# Designing a helical minibinder for ribonuclease VapC

This site on the bacterial ribonuclease VapC poses a problem of mixed chemistry. Hydrophobic side chains lie among acids and arginines, so a binder must cover nonpolar surface while giving nearby charges suitable partners. All structures here are computed, as is the direction of every change in binding, and no measurement has confirmed them.

Target sequence: MVLVDTSIWIDFLQHPASQHADRLEDLIREHNRATVCGIILQEVLQGIRDRRSYTAAKERLTNLPYLDMNMQVYLEAASLYRSLRAQGITVPSADTSIAALAILNRIPLYTRDRHFGVIAELGGLVLYS

Starting binder, 89 residues: SLEEVGEKYKKLLQEAKSEEEYEKIREKFKKALKEELERELEEIDRRGRGDDEGDEERRDLIKEYARVKLLVLALDAAQHRIREREERQ

Here is the predicted structure of the unmutated complex.
Amino acid sequence: MVLVDTSIWIDFLQHPASQHADRLEDLIREHNRATVCGIILQEVLQGIRDRRSYTAAKERLTNLPYLDMNMQVYLEAASLYRSLRAQGITVPSADTSIAALAILNRIPLYTRDRHFGVIAELGGLVLYS
Amino acid sequence: SLEEVGEKYKKLLQEAKSEEEYEKIREKFKKALKEELERELEEIDRRGRGDDEGDEERRDLIKEYARVKLLVLALDAAQHRIREREERQ
């Protein structure tokens, strides 16, 4: 299983003929290995203005395996955020929440957002390659 | 058109009778859809439209390409369920 970040979904929608889009398609096609969470669903869908594109994305994304947030995920997210702040680094709260979810579920995160590279340097987060 | 390629291959994929046939058609779909996108983009360029209308046409085409890919990805999930039923026999 791979948690697929907002940046990969946006890349698929904006550059659907790209190598990254092909890799995402393969993850979904080969044993449904792509997962999402609520933050990712919201960030992707809220950015789609075209009605036909919104409907298609909503249908596909809501039929993927879904990972719920819980108290332990947010506690881990807070710990990650505090560790980065102790080093003088600030990343969005959404990014630490997504990273915490991947860590606690022991799955890699597929992303193009450099913030997750910084988070991965703390250890625990595995980036999909 | 991209929509016509999508409809053609959706029907072929739904009618596939084996995993091997499904995968063969799926690879053909990937190539056919990409080739159709390239053909339609070249047509926009051939008409010489370097203005806002040409840019909008390219954006709409990219959106349609993404939409067709999402549609076919839904069929892959349905195909997995069919194979699981057959394997339980």
């Amino acid at each position: 299983m791979v948690l697929v970040d907002t940046s990969i979904w946006i890349d698929f929608l904006q550059h659907p003929a790209s190598q990254h889009a092909d890799r995402l398609e393969d993850l979904i096609r080969e044993h449904n290995r792509a997962t999402v969470c609520g933050i990712i669903l919201q960030e992707v869908l809220q950015g789609i203005r075209d009605r036909r594109s919104y409907t298609a994305a909503k249908e596909r994304l809501t039929n993927l395996p879904y990972l719920d947030m819980n108290m332990q995920v947010y506690l881990e997210a807070a710990s990650l955020y505090r560790s980065l702040r102790a080093q003088g680094i600030t990343v969005p709260s959404a990014d630490t929440s997504i990273a915490a979810l991947a860590i606690l579920n022991r799955i890699p995160l597929y992303t193009r957002d450099r913030h997750f590279g910084v988070i991965a340097e703390l250890g625990g987060l595995v980036l999909y390659s | 058109s991209l929509e016509e390629v999508g409809e053609k291959y959706k029907k072929l994929l739904q009618e596939a009778k084996s995993e091997e046939e499904y995968e063969k058609i799926r690879e053909k779909f990937k190539k056919a859809l990409k080739e159709e996108l390239e053909r339609e983009l070249e047509e926009i360029d051939r008409r010489g439209r370097g203005d806002d209308e040409g840019d909008e046409e390219r954006r709409d085409l990219i959106k349609e390409y993404a939409r067709v890919k999402l549609l076919v990805l839904a069929l892959d999930a349905a195909q997995h369920r069919i194979r699981e039923r057959e394997e339980r026999q």

The binder meets VapC mainly through its third helix, with help from its second. Each trial makes replacements in the running best, initially this starting design, and is compared with it.

## Trial 1: E23G and K69A

E23G with K69A ranks far lower, and both are dropped. Binder E23 forms a salt bridge with target R29, while K69 lies against target F12, hydrogen-bonds to the P16 backbone and pairs with D22 and E25. Glycine and alanine cannot supply these side-chain interactions, a likely reason why no reliable docking emerges.

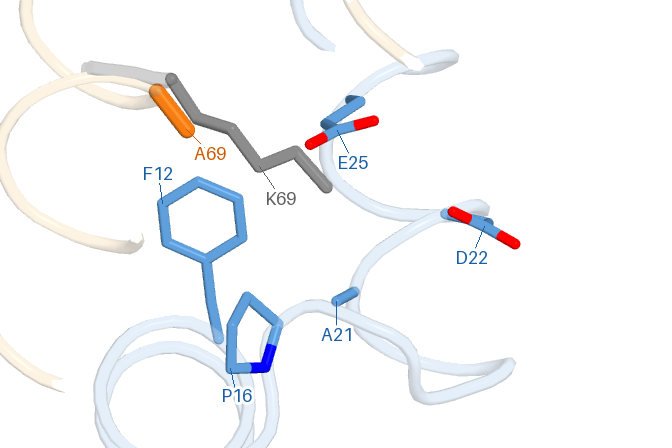
K69A near target F12, P16, D22 and E25, with the old side chain gray, the new one orange and target residues blue. Only one of the repeated predictions is pictured each time, with dashes for its possible hydrogen bonds; the discussion ignores those that don't recur across predictions.

## Trial 2: L70R and A77V

L70R and A77V are predicted to weaken binding greatly, so neither is kept. Binder L70 nestles among target F12, A56, A57 and R60, whereas A77 only grazes R60. The new placement is uncertain, but arginine at 70 plausibly brings an unwelcome positive charge beside R60.

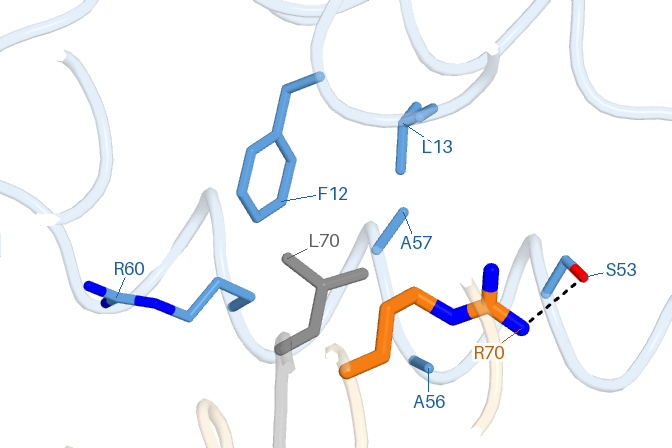
L70R among target F12, A56, A57 and R60.

## Trial 3: R26E and D76S

The design with R26E and D76S comes out behind in the prediction and is set aside. Binder R26 pairs with target E25, and both R26 and D76 rest against target R29. Glutamate might repel E25, and serine offers R29 less surface, though the model gives no dependable arrangement to check.

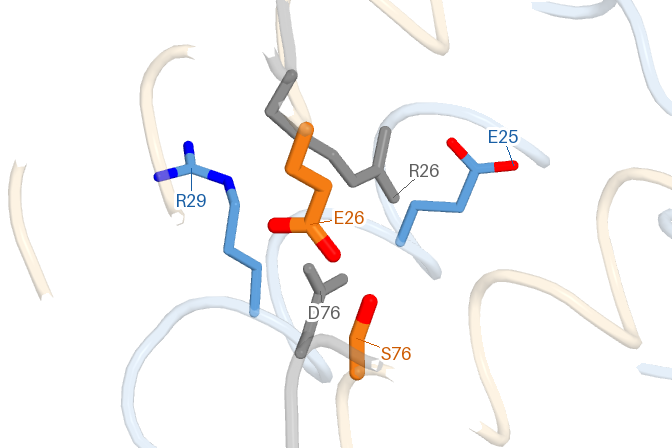
R26E and D76S beside target E25 and R29.

## Trial 4: R26Y and L70E

R26Y with L70E ranks about level, leaving the running best unchanged. Binder Y26 trades the salt bridge to target E25 for a hydrogen bond and lies against E25 and R29. Binder E70 gives up leucine's packing but pairs with target R60. With neighboring contacts also shifting, gains and losses may cancel.

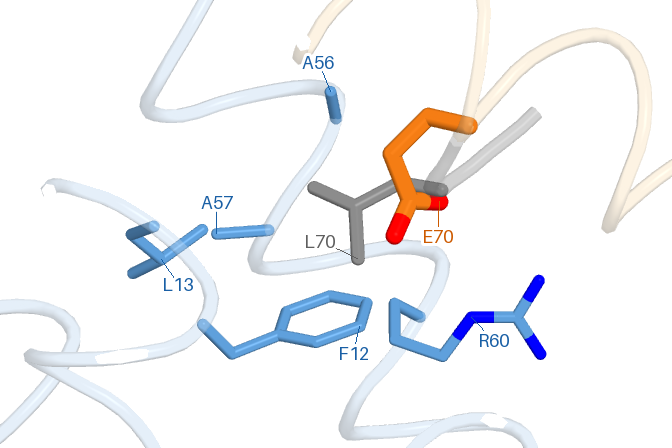
L70E near target F12, A56, A57 and R60.

## Trial 5: K63M and E64D

K63M and E64D are predicted to destabilize the complex and are discarded. Binder K63 touches target D50, and E64 pairs with target R52. Methionine removes a charge beside an acid, and aspartate shortens the reach toward R52. Either could matter, as the variant cannot be positioned with confidence.

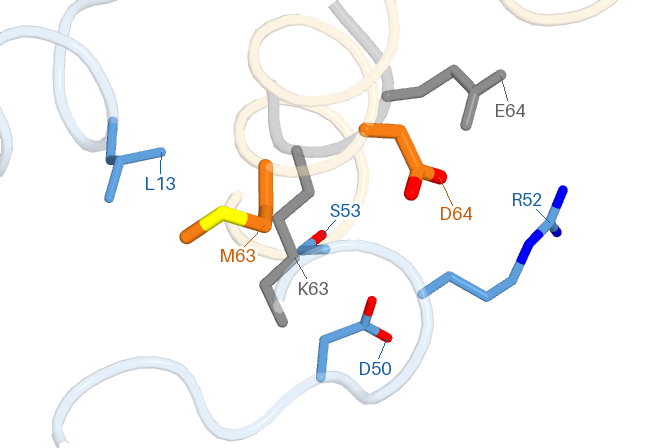
K63M and E64D near target D50 and R52.

## Trial 6: L73D and A74Q

With L73D and A74Q, the design falls far behind in the prediction and is dropped. Binder L73 contacts target F12, E25 and I28, while A74 just brushes R60. No trustworthy complex results, perhaps because aspartate puts a charge against hydrophobic groups and near another acid.

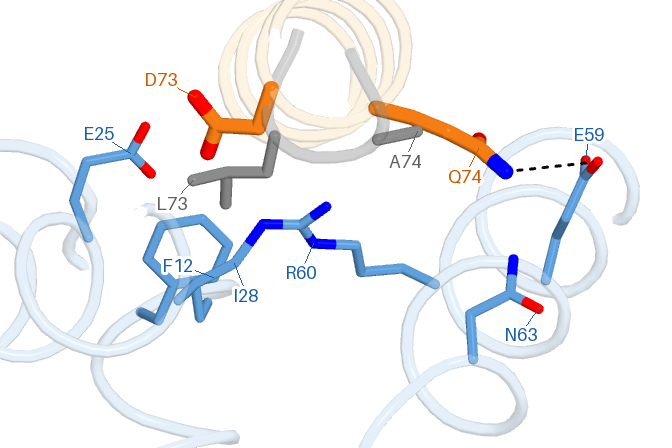
L73D and A74Q near target F12, E25, I28 and R60.

## Trial 7: E64D and L73E

E64D with L73E ranks lower and is not kept. The docking is again unresolved. Despite its extra length, glutamate at binder position 73 probably suits target F12, I28 and E25 poorly too. However, E64D also appears in the losing trial 5 and may share responsibility.

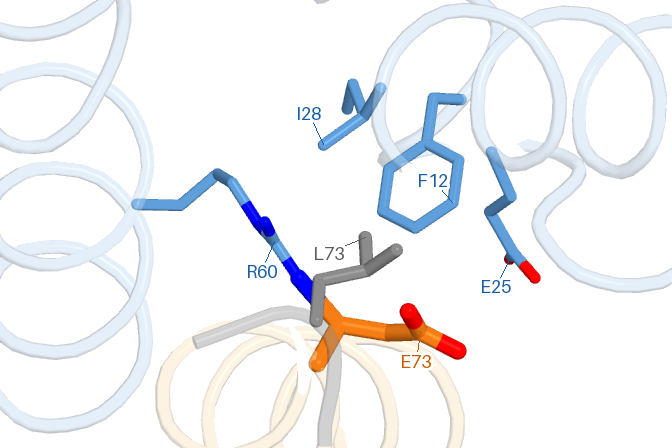
L73E near target F12, E25, I28 and R60.

## Trial 8: K69R and H80R

K69R and H80R are predicted to strengthen binding greatly, giving a new running best. Binder R69 retains lysine's contacts with target F12, P16, D22 and E25, and its broad guanidinium group may engage the acids better. Binder R80 keeps a hydrogen bond to the target's R29 backbone but loses histidine's contacts with H31.

Elsewhere, binder E3 pairs with target R52, L71 meets A56 and L73 meets R29, while binder E27 loses its bridge to R29. Neither replacement can take the credit alone.

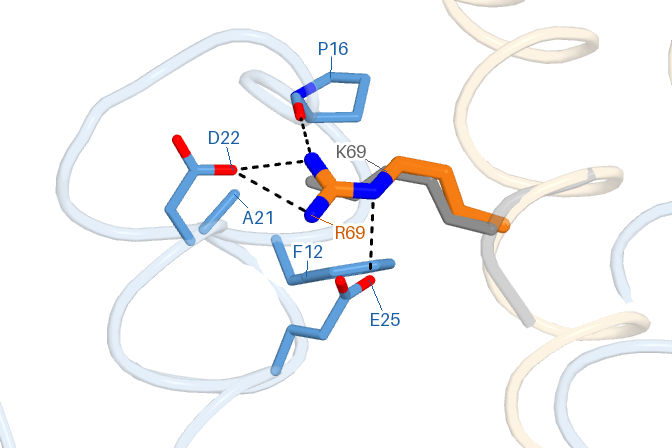
K69R beside target F12, P16, D22 and E25.

## Trial 9: L61V and A77Q

L61V with A77Q ranks higher, and both join the running best. Binder position 61 makes no lasting target contact with either side chain. Where A77 only skims target R60, glutamine hydrogen-bonds to R60 and the N63 backbone and lies against N63. Its long, neutral amide is the likelier source of the gain.

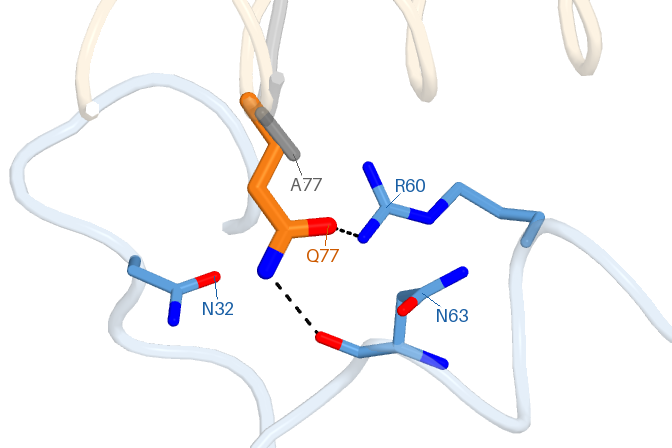
A77Q near target N32, R60 and N63.

## Trial 10: L37Y and A74G

L37Y and A74G are predicted to stabilize the complex and are carried forward. The larger binder Y37 settles against target A17, which leucine scarcely reaches. G74 loses a faint contact with target E59, and binder L73 loses its backbone hydrogen bond to R60. Meanwhile, binder K30 pairs with target E25 and I62 meets Q14. These additions may outweigh the losses.

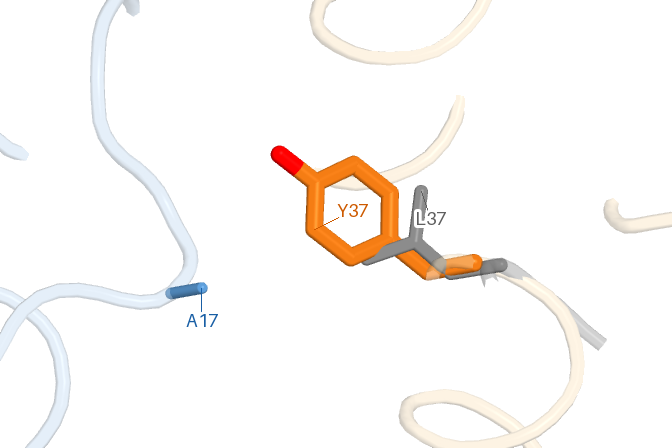
L37Y beside target A17.

## Trial 11: Y22F and R26W

Y22F with R26W comes out behind in the prediction, so the running best stands. Binder position 22 hardly reaches target R29 with either ring. W26 covers target E25 and R29 but gives up the salt bridge, and binder I62 loses Q14. These contacts do not settle which replacement is costly.

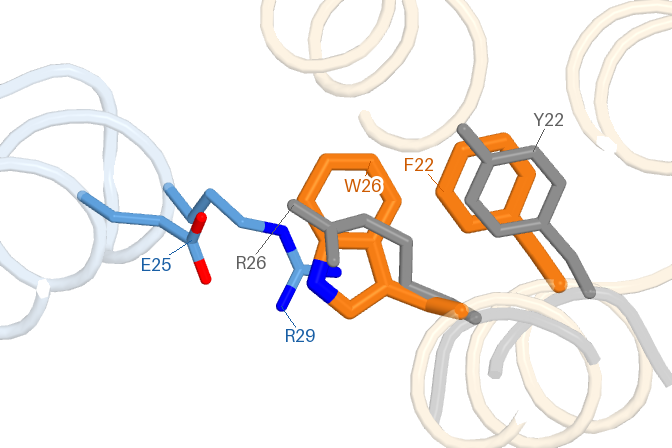
R26W and Y22F near target E25 and R29.

## Trial 12: A32V and E35A

A32V and E35A leave predicted binding essentially unchanged and are not adopted. Neither binder position holds a steady target contact before or after. Binder Y37 slips off target A17 without an evident penalty, suggesting that this contact is dispensable.

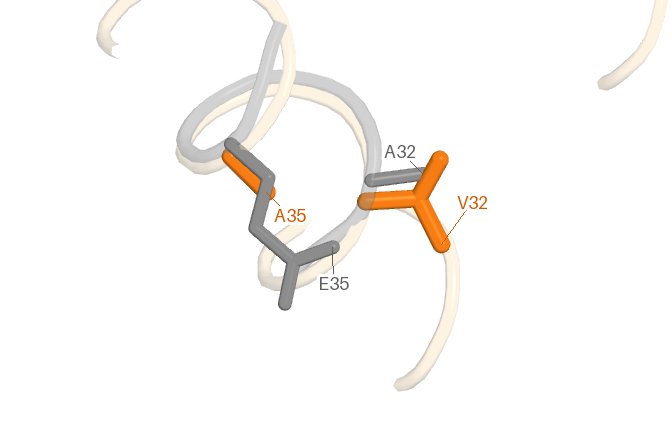
A32V and E35A, with no target residue close enough to draw.

## Trial 13: G74A and Q77A

G74A and Q77A, which restore the starting alanines, rank lower and are dropped. In the running best, binder Q77 hydrogen-bonds to target N32, R60 and the N63 backbone, and alanine loses these bonds. A74 only grazes target E59 and R60. Binder L73 regains its backbone bond to R60, apparently too little to compensate.

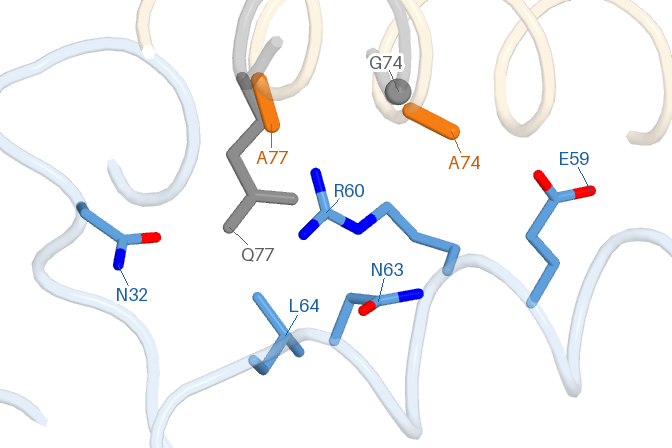
Q77A and G74A near target N32, E59, R60 and N63.

## Trial 14: R26W and K34R

R26W with K34R comes out about even in the prediction and is not retained. Binder W26 again exchanges a salt bridge for packing on target E25 and R29, while R34 newly reaches target A17. Binder R80 loses its backbone bond to R29 and sits near that residue's positive charge. The changes seem to balance.

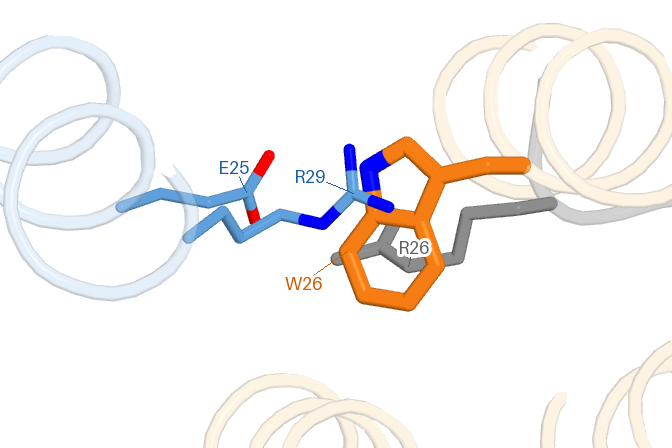
R26W beside target E25 and R29.

## Trial 15: Y65F and Q77N

Y65F and Q77N are predicted to weaken binding, and both are discarded. Binder F65 keeps target P16 but loses A17. Asparagine at 77 carries glutamine's amide on a shorter chain and makes only glancing contact with target N32, R60 and N63, suggesting that reach matters. The binder's K30 salt bridge and Y37 packing also disappear.

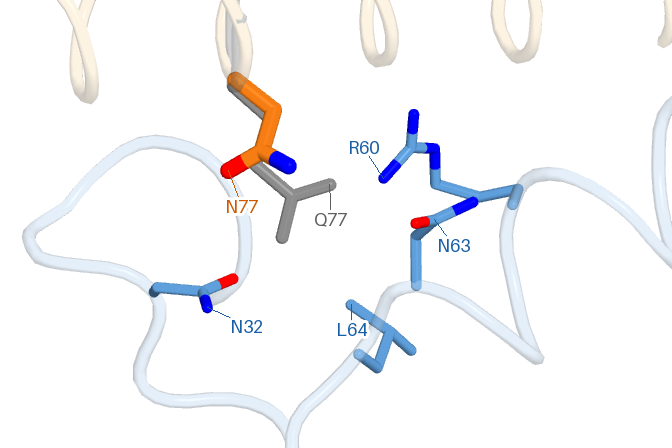
Q77N near target N32, R60 and N63.

## Trial 16: R26H and L70D

The design with R26H and L70D ranks much lower and is set aside. Binder H26 keeps target R29 but loses the bridge to E25. D70 scarcely reaches target F12 and R60, and new salt bridges elsewhere do not rescue the design. Aspartate seems too short to pair with R60 as glutamate does in trial 4, leaving leucine's lost packing uncompensated.

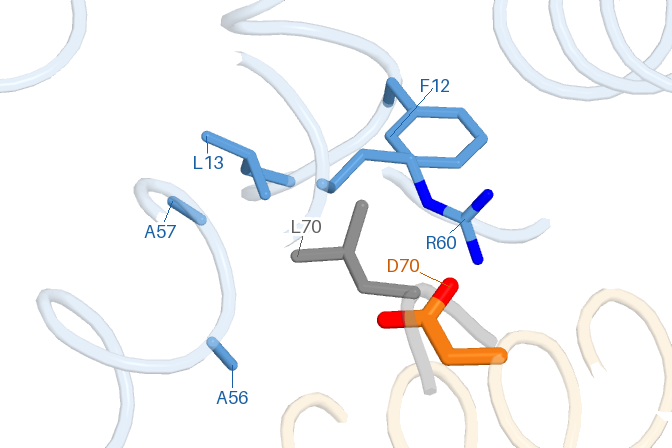
L70D near target F12, A56, A57 and R60.

## Trial 17: E3A and R26W

E3A with R26W makes little difference to predicted binding, and the running best stays. Binder A3 cannot pair with target R52, and W26 packs against target E25 and R29 without an ionic bond. Both lost salt bridges appear expendable in this combination.

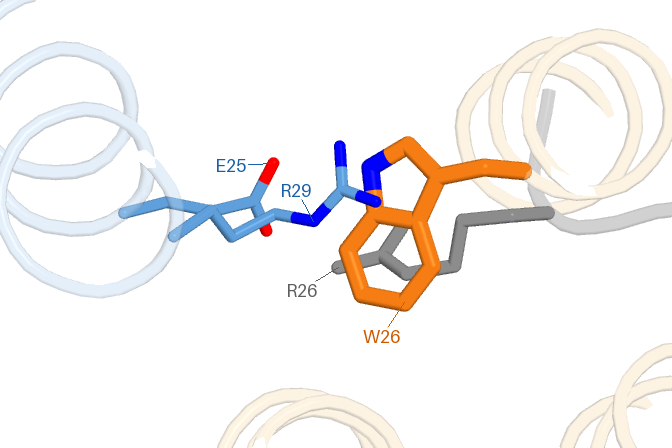
R26W near target E25 and R29.

## Trial 18: G6A and R26W

G6A and R26W rank alongside the running best and are not taken up. Binder position 6 has no persistent target contact either way, while W26 again lies over target E25 and R29. Tryptophan now features in several level outcomes, hinting that Y22F contributes to the loss in trial 11.

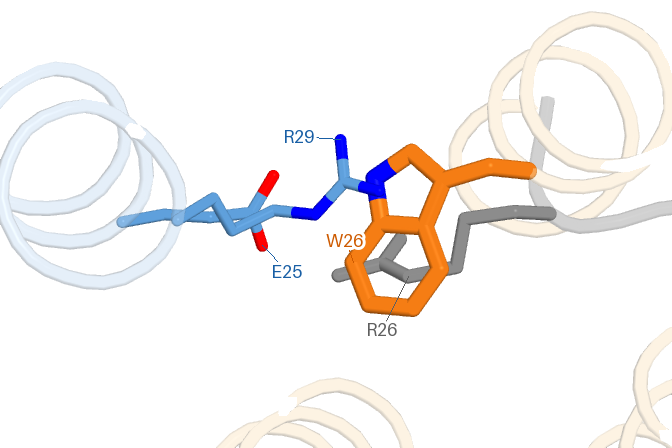
R26W next to target E25 and R29.

## The final design

The overall best is the design from trial 10, carrying L37Y, L61V, K69R, A74G, A77Q and H80R. It ranks far above the start, and its interface is predicted with confidence.

Final sequence: SLEEVGEKYKKLLQEAKSEEEYEKIREKFKKALKEEYERELEEIDRRGRGDDEGDEERRDVIKEYARVRLLVLGLDQAQRRIREREERQ

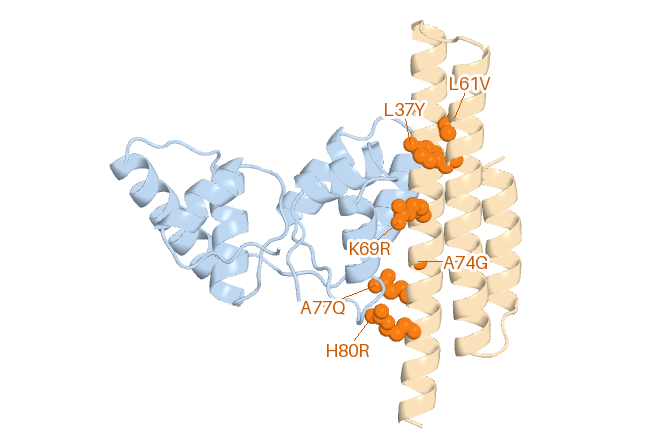
The final complex, with the target pale blue, the binder pale orange and side chains that differ from the start as orange spheres.

## What this target wants from a binder

Because replacements come in pairs, preferences at single positions are inferences. The predictions favor a hydrophobic center on the third helix, with binder L70 against target F12, A56 and A57, and L73 against I28. Binder I62, Y65 and A66 extend this cover over target P16.

Around that center, they favor long polar side chains. Arginine at binder position 69 spans target D22 and E25, glutamine at 77 reaches N32, R60 and N63, and arginine at 80 bonds to the backbone of I28 and R29. Binder E23 and D76 offer acids to target R29, while position 26 accepts arginine or a large aromatic ring.

The predictions disfavor acids at binder position 73, arginine or aspartate at 70, and shorter side chains at 69 or 77. Glutamate at 70 appears tolerable alongside R26Y, probably because it reaches target R60. Where a charge replaces packing, it seems to need both an oppositely charged partner and the length to reach it.